Shaping a nanobody against a DeoR family regulator

A tyrosine on a helix is the landmark of this site, a largely helical surface of a DeoR family transcriptional regulator from Lysinibacillus. None of these nanobodies has been made or assayed, so every structure and outcome is computed.

Target: MYMIERQHQILQFIRQHKVVKLVTLTKEFNVSMETIRRDVQQLMQDKKIEKFYGGVKYIEPAEGLIDHRLHEQLTEKIAIARACASLVQDGECIFIDSGTTTYQMTPFLLDKEKLTVVTNSLPVAFDLIGSNIEVILLGGKVRHSEKSVTSNEFLFRFEHLNINKAFICASGVSIEKGISDFSLDEAITRKQIISISQKVYVATDSSKFNKDVAIQVCPVDDVDVIITDDALSKKTIQHFSEKGVQIKTVNMA

Starting nanobody: QVQLQESGGGLVQPGGSLRLSCAASGFTEDLAREYWVRQAPGEGREWVSVINPYLGISYYADSVKGRFTIARDNVKNTLYLLMDSLKSDDTAVYYCAAVQMDEDIIIFLSHWGQGTQVTVSS

Numbering is sequential along each chain. Every round makes swaps in the parent, the best binder so far, and is judged against it.

Q: The starting nanobody has no reliable placement, so its contacts are unknown. What comes of N to D at position 52 and I to K at position 57, both in CDR2?

A: The pair is predicted to be beneficial and joins the parent. D52 packs against and hydrogen-bonds to target T75, while K57 bonds to the backbone of target M252. These polar links may locate the loop, though neither swap is tested alone.

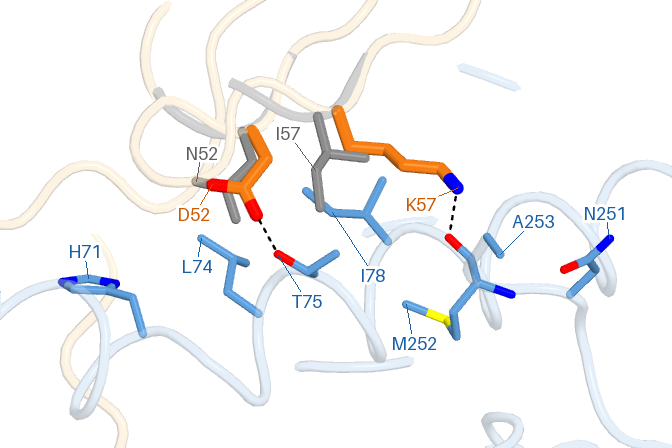
N to D at 52 and I to K at 57 near target T75 and M252, with old side chains gray, new ones orange and target residues blue. In every panel, a dashed line is a polar contact in that particular model; some don't hold up in repeat predictions, and the text doesn't count them.

Q: In CDR3, V99 rests on target Y103, while binder F108 packs against target T100, Y103 and P123 and bonds through its backbone to K147. What about V to I at position 99 with F to I at position 108?

A: This is computed to be strongly unfavorable and is dropped. No dependable pose remains, perhaps because the reshaped side chains fit poorly around target Y103.

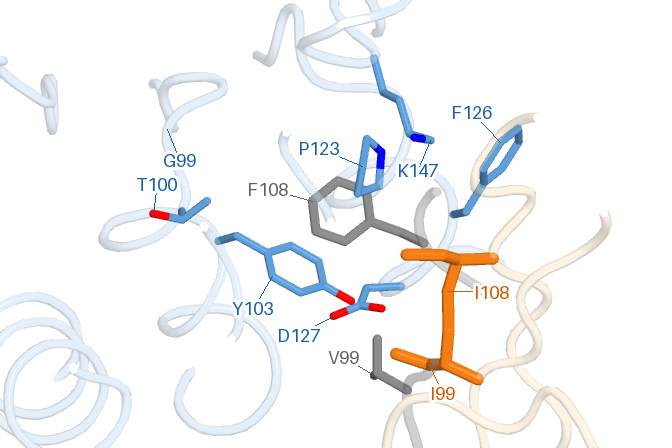
V to I at 99 and F to I at 108 near target T100, Y103 and P123.

Q: CDR2's Y59 lies against target I78, R82 and F108. How does Y to R at position 59 fare?

A: It is far inferior by the score, and the parent stands. The variant has no clear placement. Arginine removes an aromatic face and brings positive charge near target R82, both plausible costs.

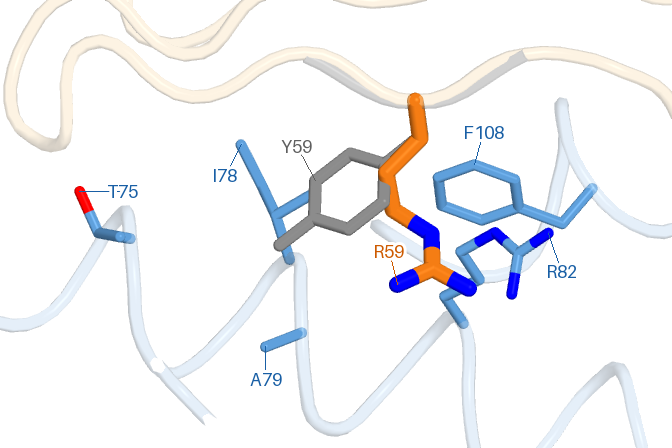
Y to R at 59, overlaid on the parent's pose near target I78, R82 and F108.

Q: What does F to I at position 108 do alone, where the ring meets target T100, Y103 and P123?

A: It is expected to hurt badly and is discarded. This swap suffices to lose the pose, possibly because branched isoleucine cannot mimic the ring in this version of the loop.

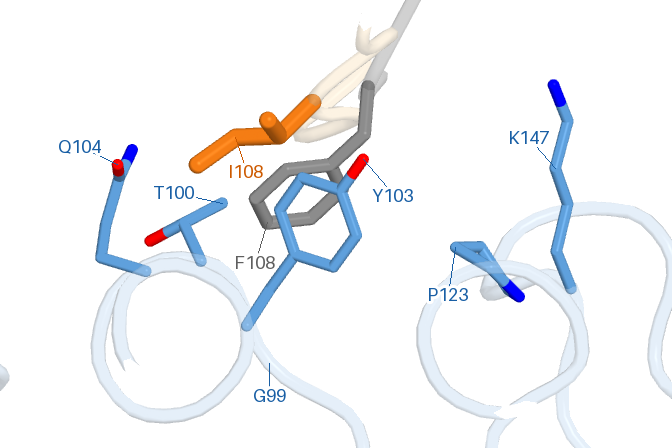
F to I at 108 beside target T100, Y103 and P123.

Q: Next to that ring, binder L109 grazes target K147. What follows F to W at position 108 with L to F at position 109?

A: The pair is predicted to be highly deleterious and is not kept. With no trustworthy complex to inspect, crowding by the larger rings is only a guess.

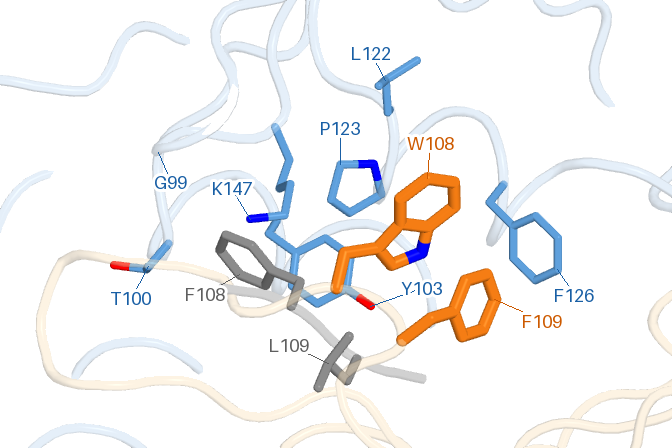
F to W at 108 and L to F at 109 near target Y103, P123 and K147.

Q: And Y to V at position 59 with F to L at position 108, replacing the rings that meet target I78 and Y103, respectively?

A: The result is far inferior by the score, leaving the parent unchanged. No convincing pose emerges, perhaps because two packing patches shrink at once.

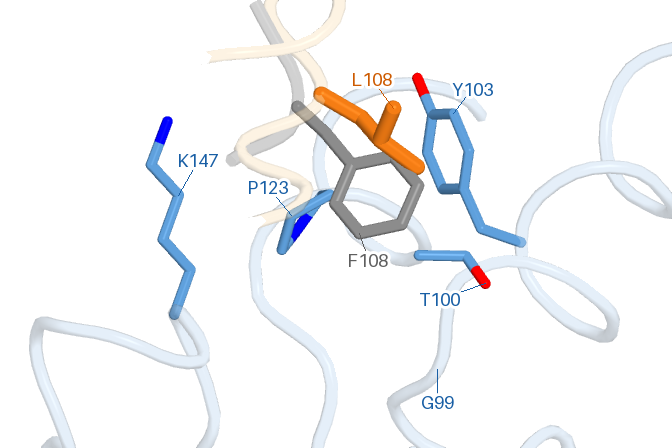
F to L at 108, overlaid on the parent's pose near target Y103 and P123.

Q: CDR3's I106 leans on target E146, and binder F108 still covers target Y103. What of I to W at position 106 with F to T at position 108?

A: Together they are computed to be very unfavorable and are set aside. The placement becomes uncertain, so contacts cannot show which swap is responsible.

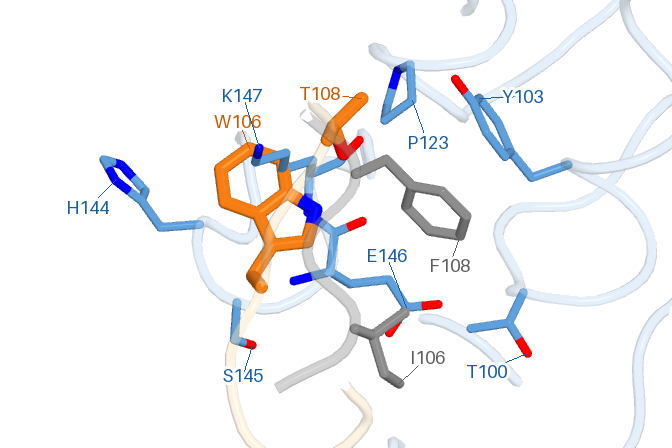
I to W at 106 and F to T at 108, overlaid on the parent's pose near target Y103 and E146.

Q: CDR2's Y54 touches target H71, and CDR3's E103 forms a salt bridge with target K77. What happens with Y to K at position 54 and E to G at position 103?

A: The pair is expected to help and is carried forward. K54 still meets H71, while G103 has no stable partner. Framework W47 gains packing with target R82 and a hydrogen bond to D111, and binder D52 reaches target I78. Binder K57 loses its bond to target M252, and binder R33 and V99 lose a bond and packing, respectively, with target Y103. Glycine's flexibility may let the framework settle closer, but the swaps are not separated.

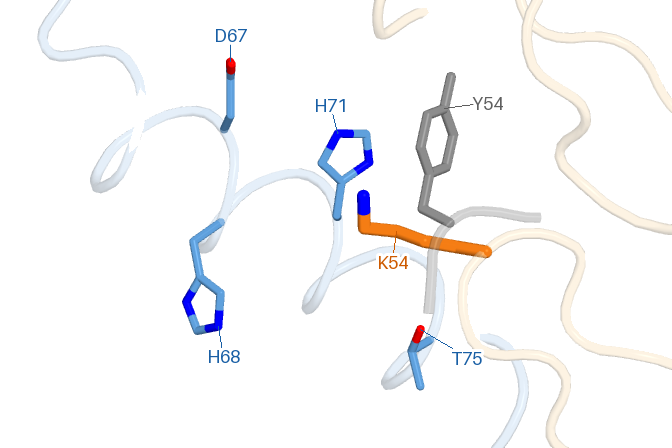
Y to K at 54 beside target H71.

Q: Binder F108 now contacts target Y103, P123 and K147, and binder L109 rests on target F126. How about F to T at position 108 with L to G at position 109?

A: This variant is superior by the score and becomes the parent. The pose shifts, with T108 just brushing target Y103 and G109 skimming Y103, P123, F126 and D127. Binder V99 regains target Y103, binder M101 meets target T100, and binder D104 forms a salt bridge with target K77, though binder A32 and R33 lose hydrogen bonds. The ring is therefore dispensable in this setting, perhaps because a more flexible CDR3 can repack.

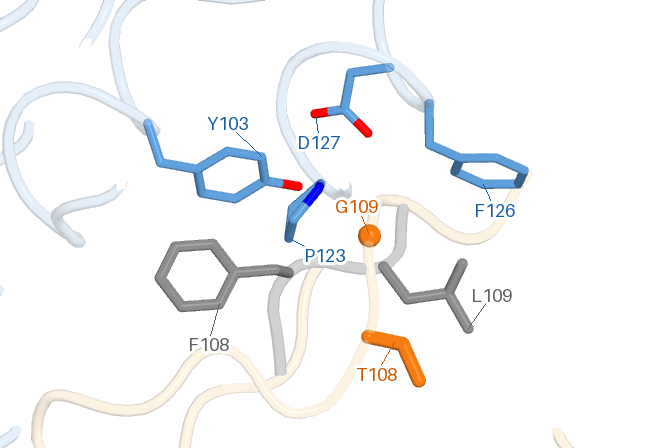
F to T at 108 and L to G at 109 near target Y103 and F126, with the earlier binder overlaid on the variant's pose.

Q: CDR1's R33 packs against target Y103 and P107, hydrogen-bonds to Q104 and pairs with the charge of D127. What does R to S at position 33 do?

A: It is predicted to be deleterious, so arginine stays. Of those contacts, serine keeps only the Q104 bond. In a shifted pose, binder R45 bonds to the backbone of target I129 and binder S110 to target Y103, apparently too little to replace arginine's reach and charge.

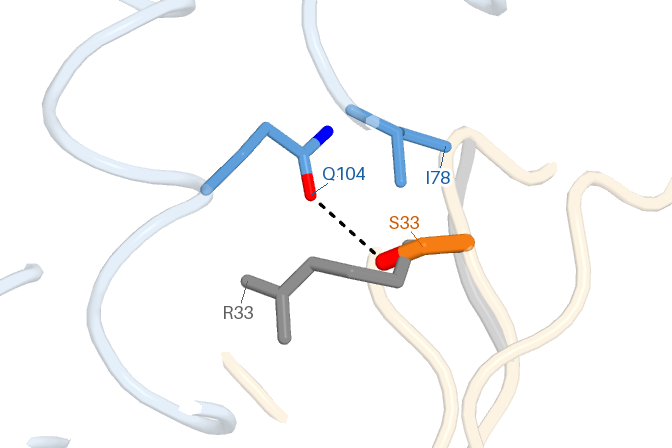
R to S at 33 near target Q104, with the parent overlaid on the variant's pose.

Q: The backbone of CDR3's I107 hydrogen-bonds to target K147. What about I to P at position 107?

A: It is expected to hurt greatly and is rejected. The binder finds no assured position. Proline lacks an amide hydrogen and restricts the backbone, either of which could disturb that bond.

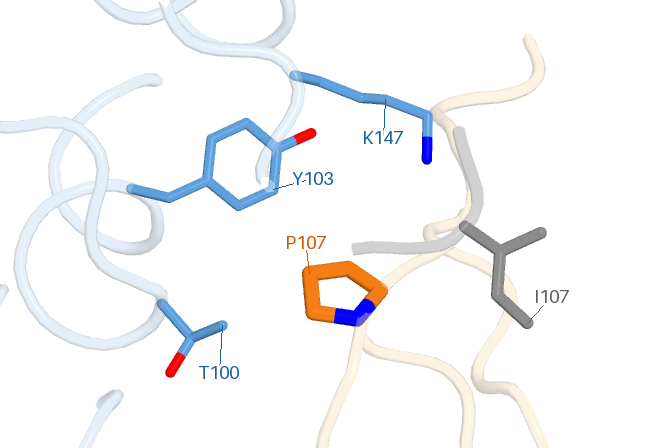
I to P at 107, overlaid on the parent's pose near target K147.

Q: CDR3's I105 only grazes target T100 and S145. How does I to L at position 105 turn out?

A: It is computed to be favorable and enters the parent. L105 packs against S145, and as the pose shifts, binder A32 and R33 gain hydrogen bonds to target Q104 and Y103, respectively. Moving the branch away from the backbone may ease the loop's fit.

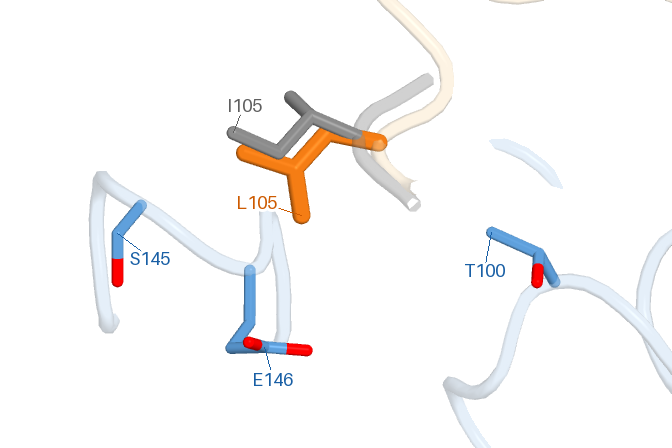
I to L at 105 near target T100 and S145, with the earlier binder overlaid on the variant's pose.

Q: CDR3's S110 hydrogen-bonds to target D127 through both backbone and side chain. What comes of S to L at position 110?

A: The variant is far inferior by the score and is dropped. It has no credible pose, probably because a bulky nonpolar group replaces a hydroxyl beside a carboxylate.

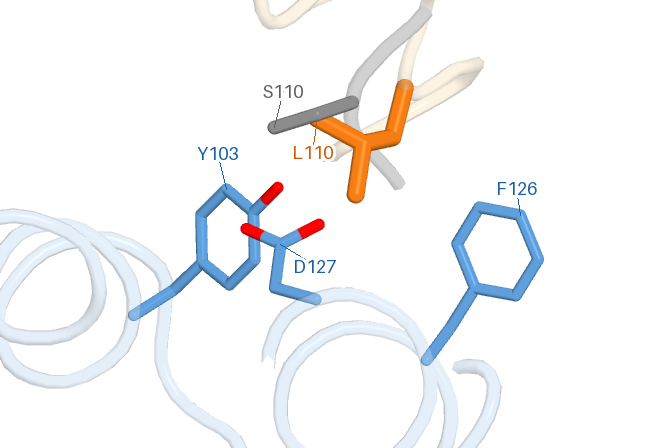
S to L at 110, overlaid on the parent's pose near target D127.

Q: CDR1's L31 lightly touches target L74. What if L to I at position 31 accompanies S to L at position 110, the partner of target D127?

A: The combination is predicted to be severely deleterious, and the parent holds. The pose is again unresolved, which losing the serine could explain by itself.

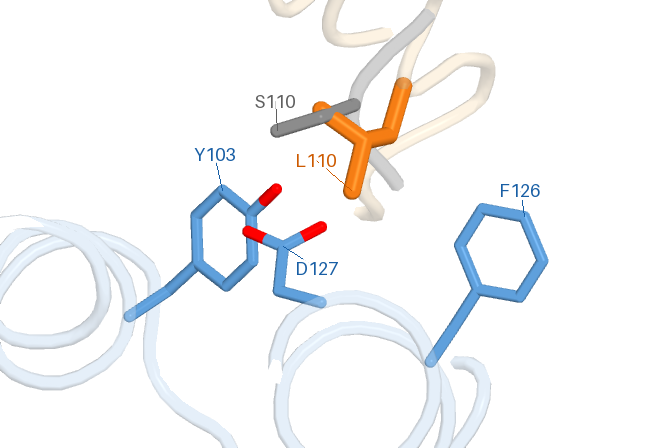
S to L at 110, overlaid on the parent's pose near target F126 and D127.

Q: Binder I106 now sits against target T100, Y103 and P123. What does I to W at position 106 do alone?

A: It is computed to be strongly unfavorable and is not adopted. No reliable placement survives. Tryptophan may be too bulky here, consistent with its earlier paired round.

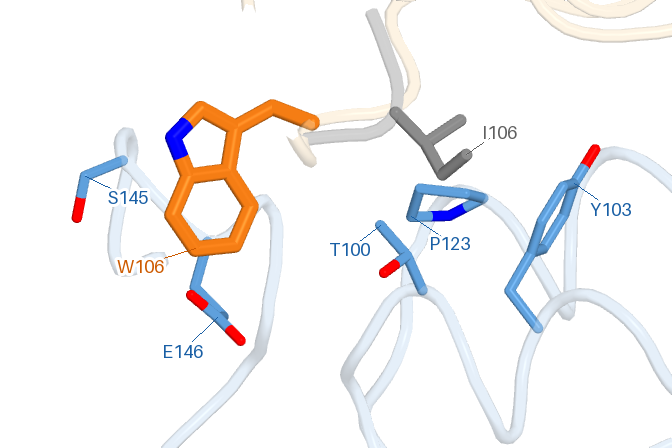
I to W at 106 near target T100, Y103 and P123.

Q: Binder R33 now engages target Y103, Q104, T106, P107 and D127, while binder L105 meets target S145. What follows R to L at position 33 with L to F at position 105?

A: The pair is expected to hurt a great deal and is discarded. The complex is ill-defined. Losing arginine's polar bonds is a likely cause, though the new ring may contribute.

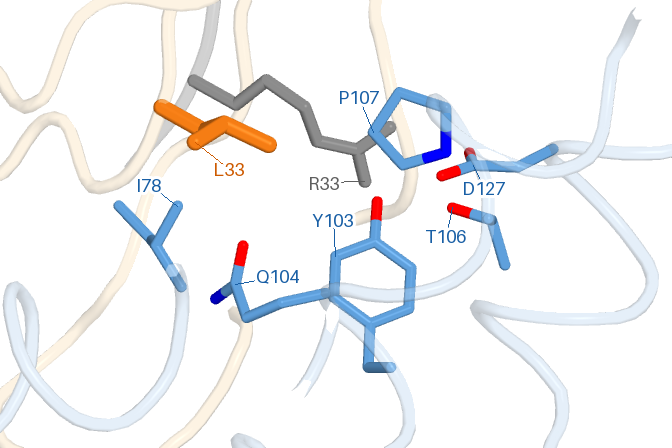
R to L at 33 near target Y103, Q104 and D127.

The best design is the parent from round twelve, carrying D52, K54, K57, G103, L105, T108 and G109. It is far superior to the start by the score, and its interface is predicted with moderate confidence.

Final nanobody: QVQLQESGGGLVQPGGSLRLSCAASGFTEDLAREYWVRQAPGEGREWVSVIDPKLGKSYYADSVKGRFTIARDNVKNTLYLLMDSLKSDDTAVYYCAAVQMDGDLIITGSHWGQGTQVTVSS

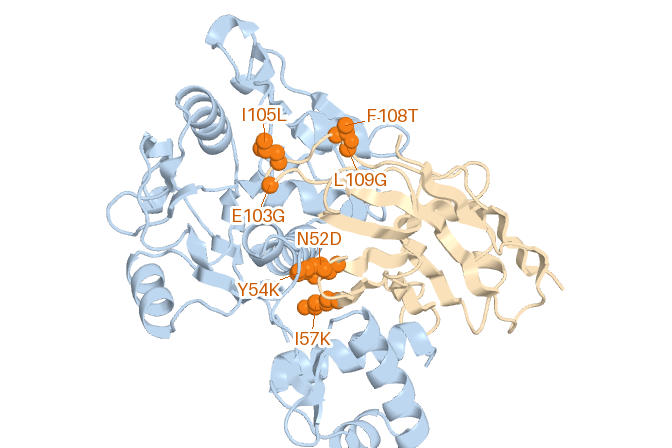
The final complex, with the target pale blue, the binder pale orange and side chains changed from the start as orange spheres.

Around target Y103, the predictions favor medium-sized aliphatic side chains at binder positions 99 and 106, with leucine at 105 against target S145. For target D127, they favor a long cation at binder 33 and a small hydroxyl at 110. Binder aromatics W47 and Y59 cover target R82 and F108, while binder acids D52 and D104 meet target T75 and K77, respectively.

The predictions also favor threonine and glycine together at binder 108 and 109, although every other variant at 108, each made on an earlier parent, scores poorly. They argue against tryptophan at 106, proline at 107, leucine at 110, arginine at 59 and giving up the arginine at 33.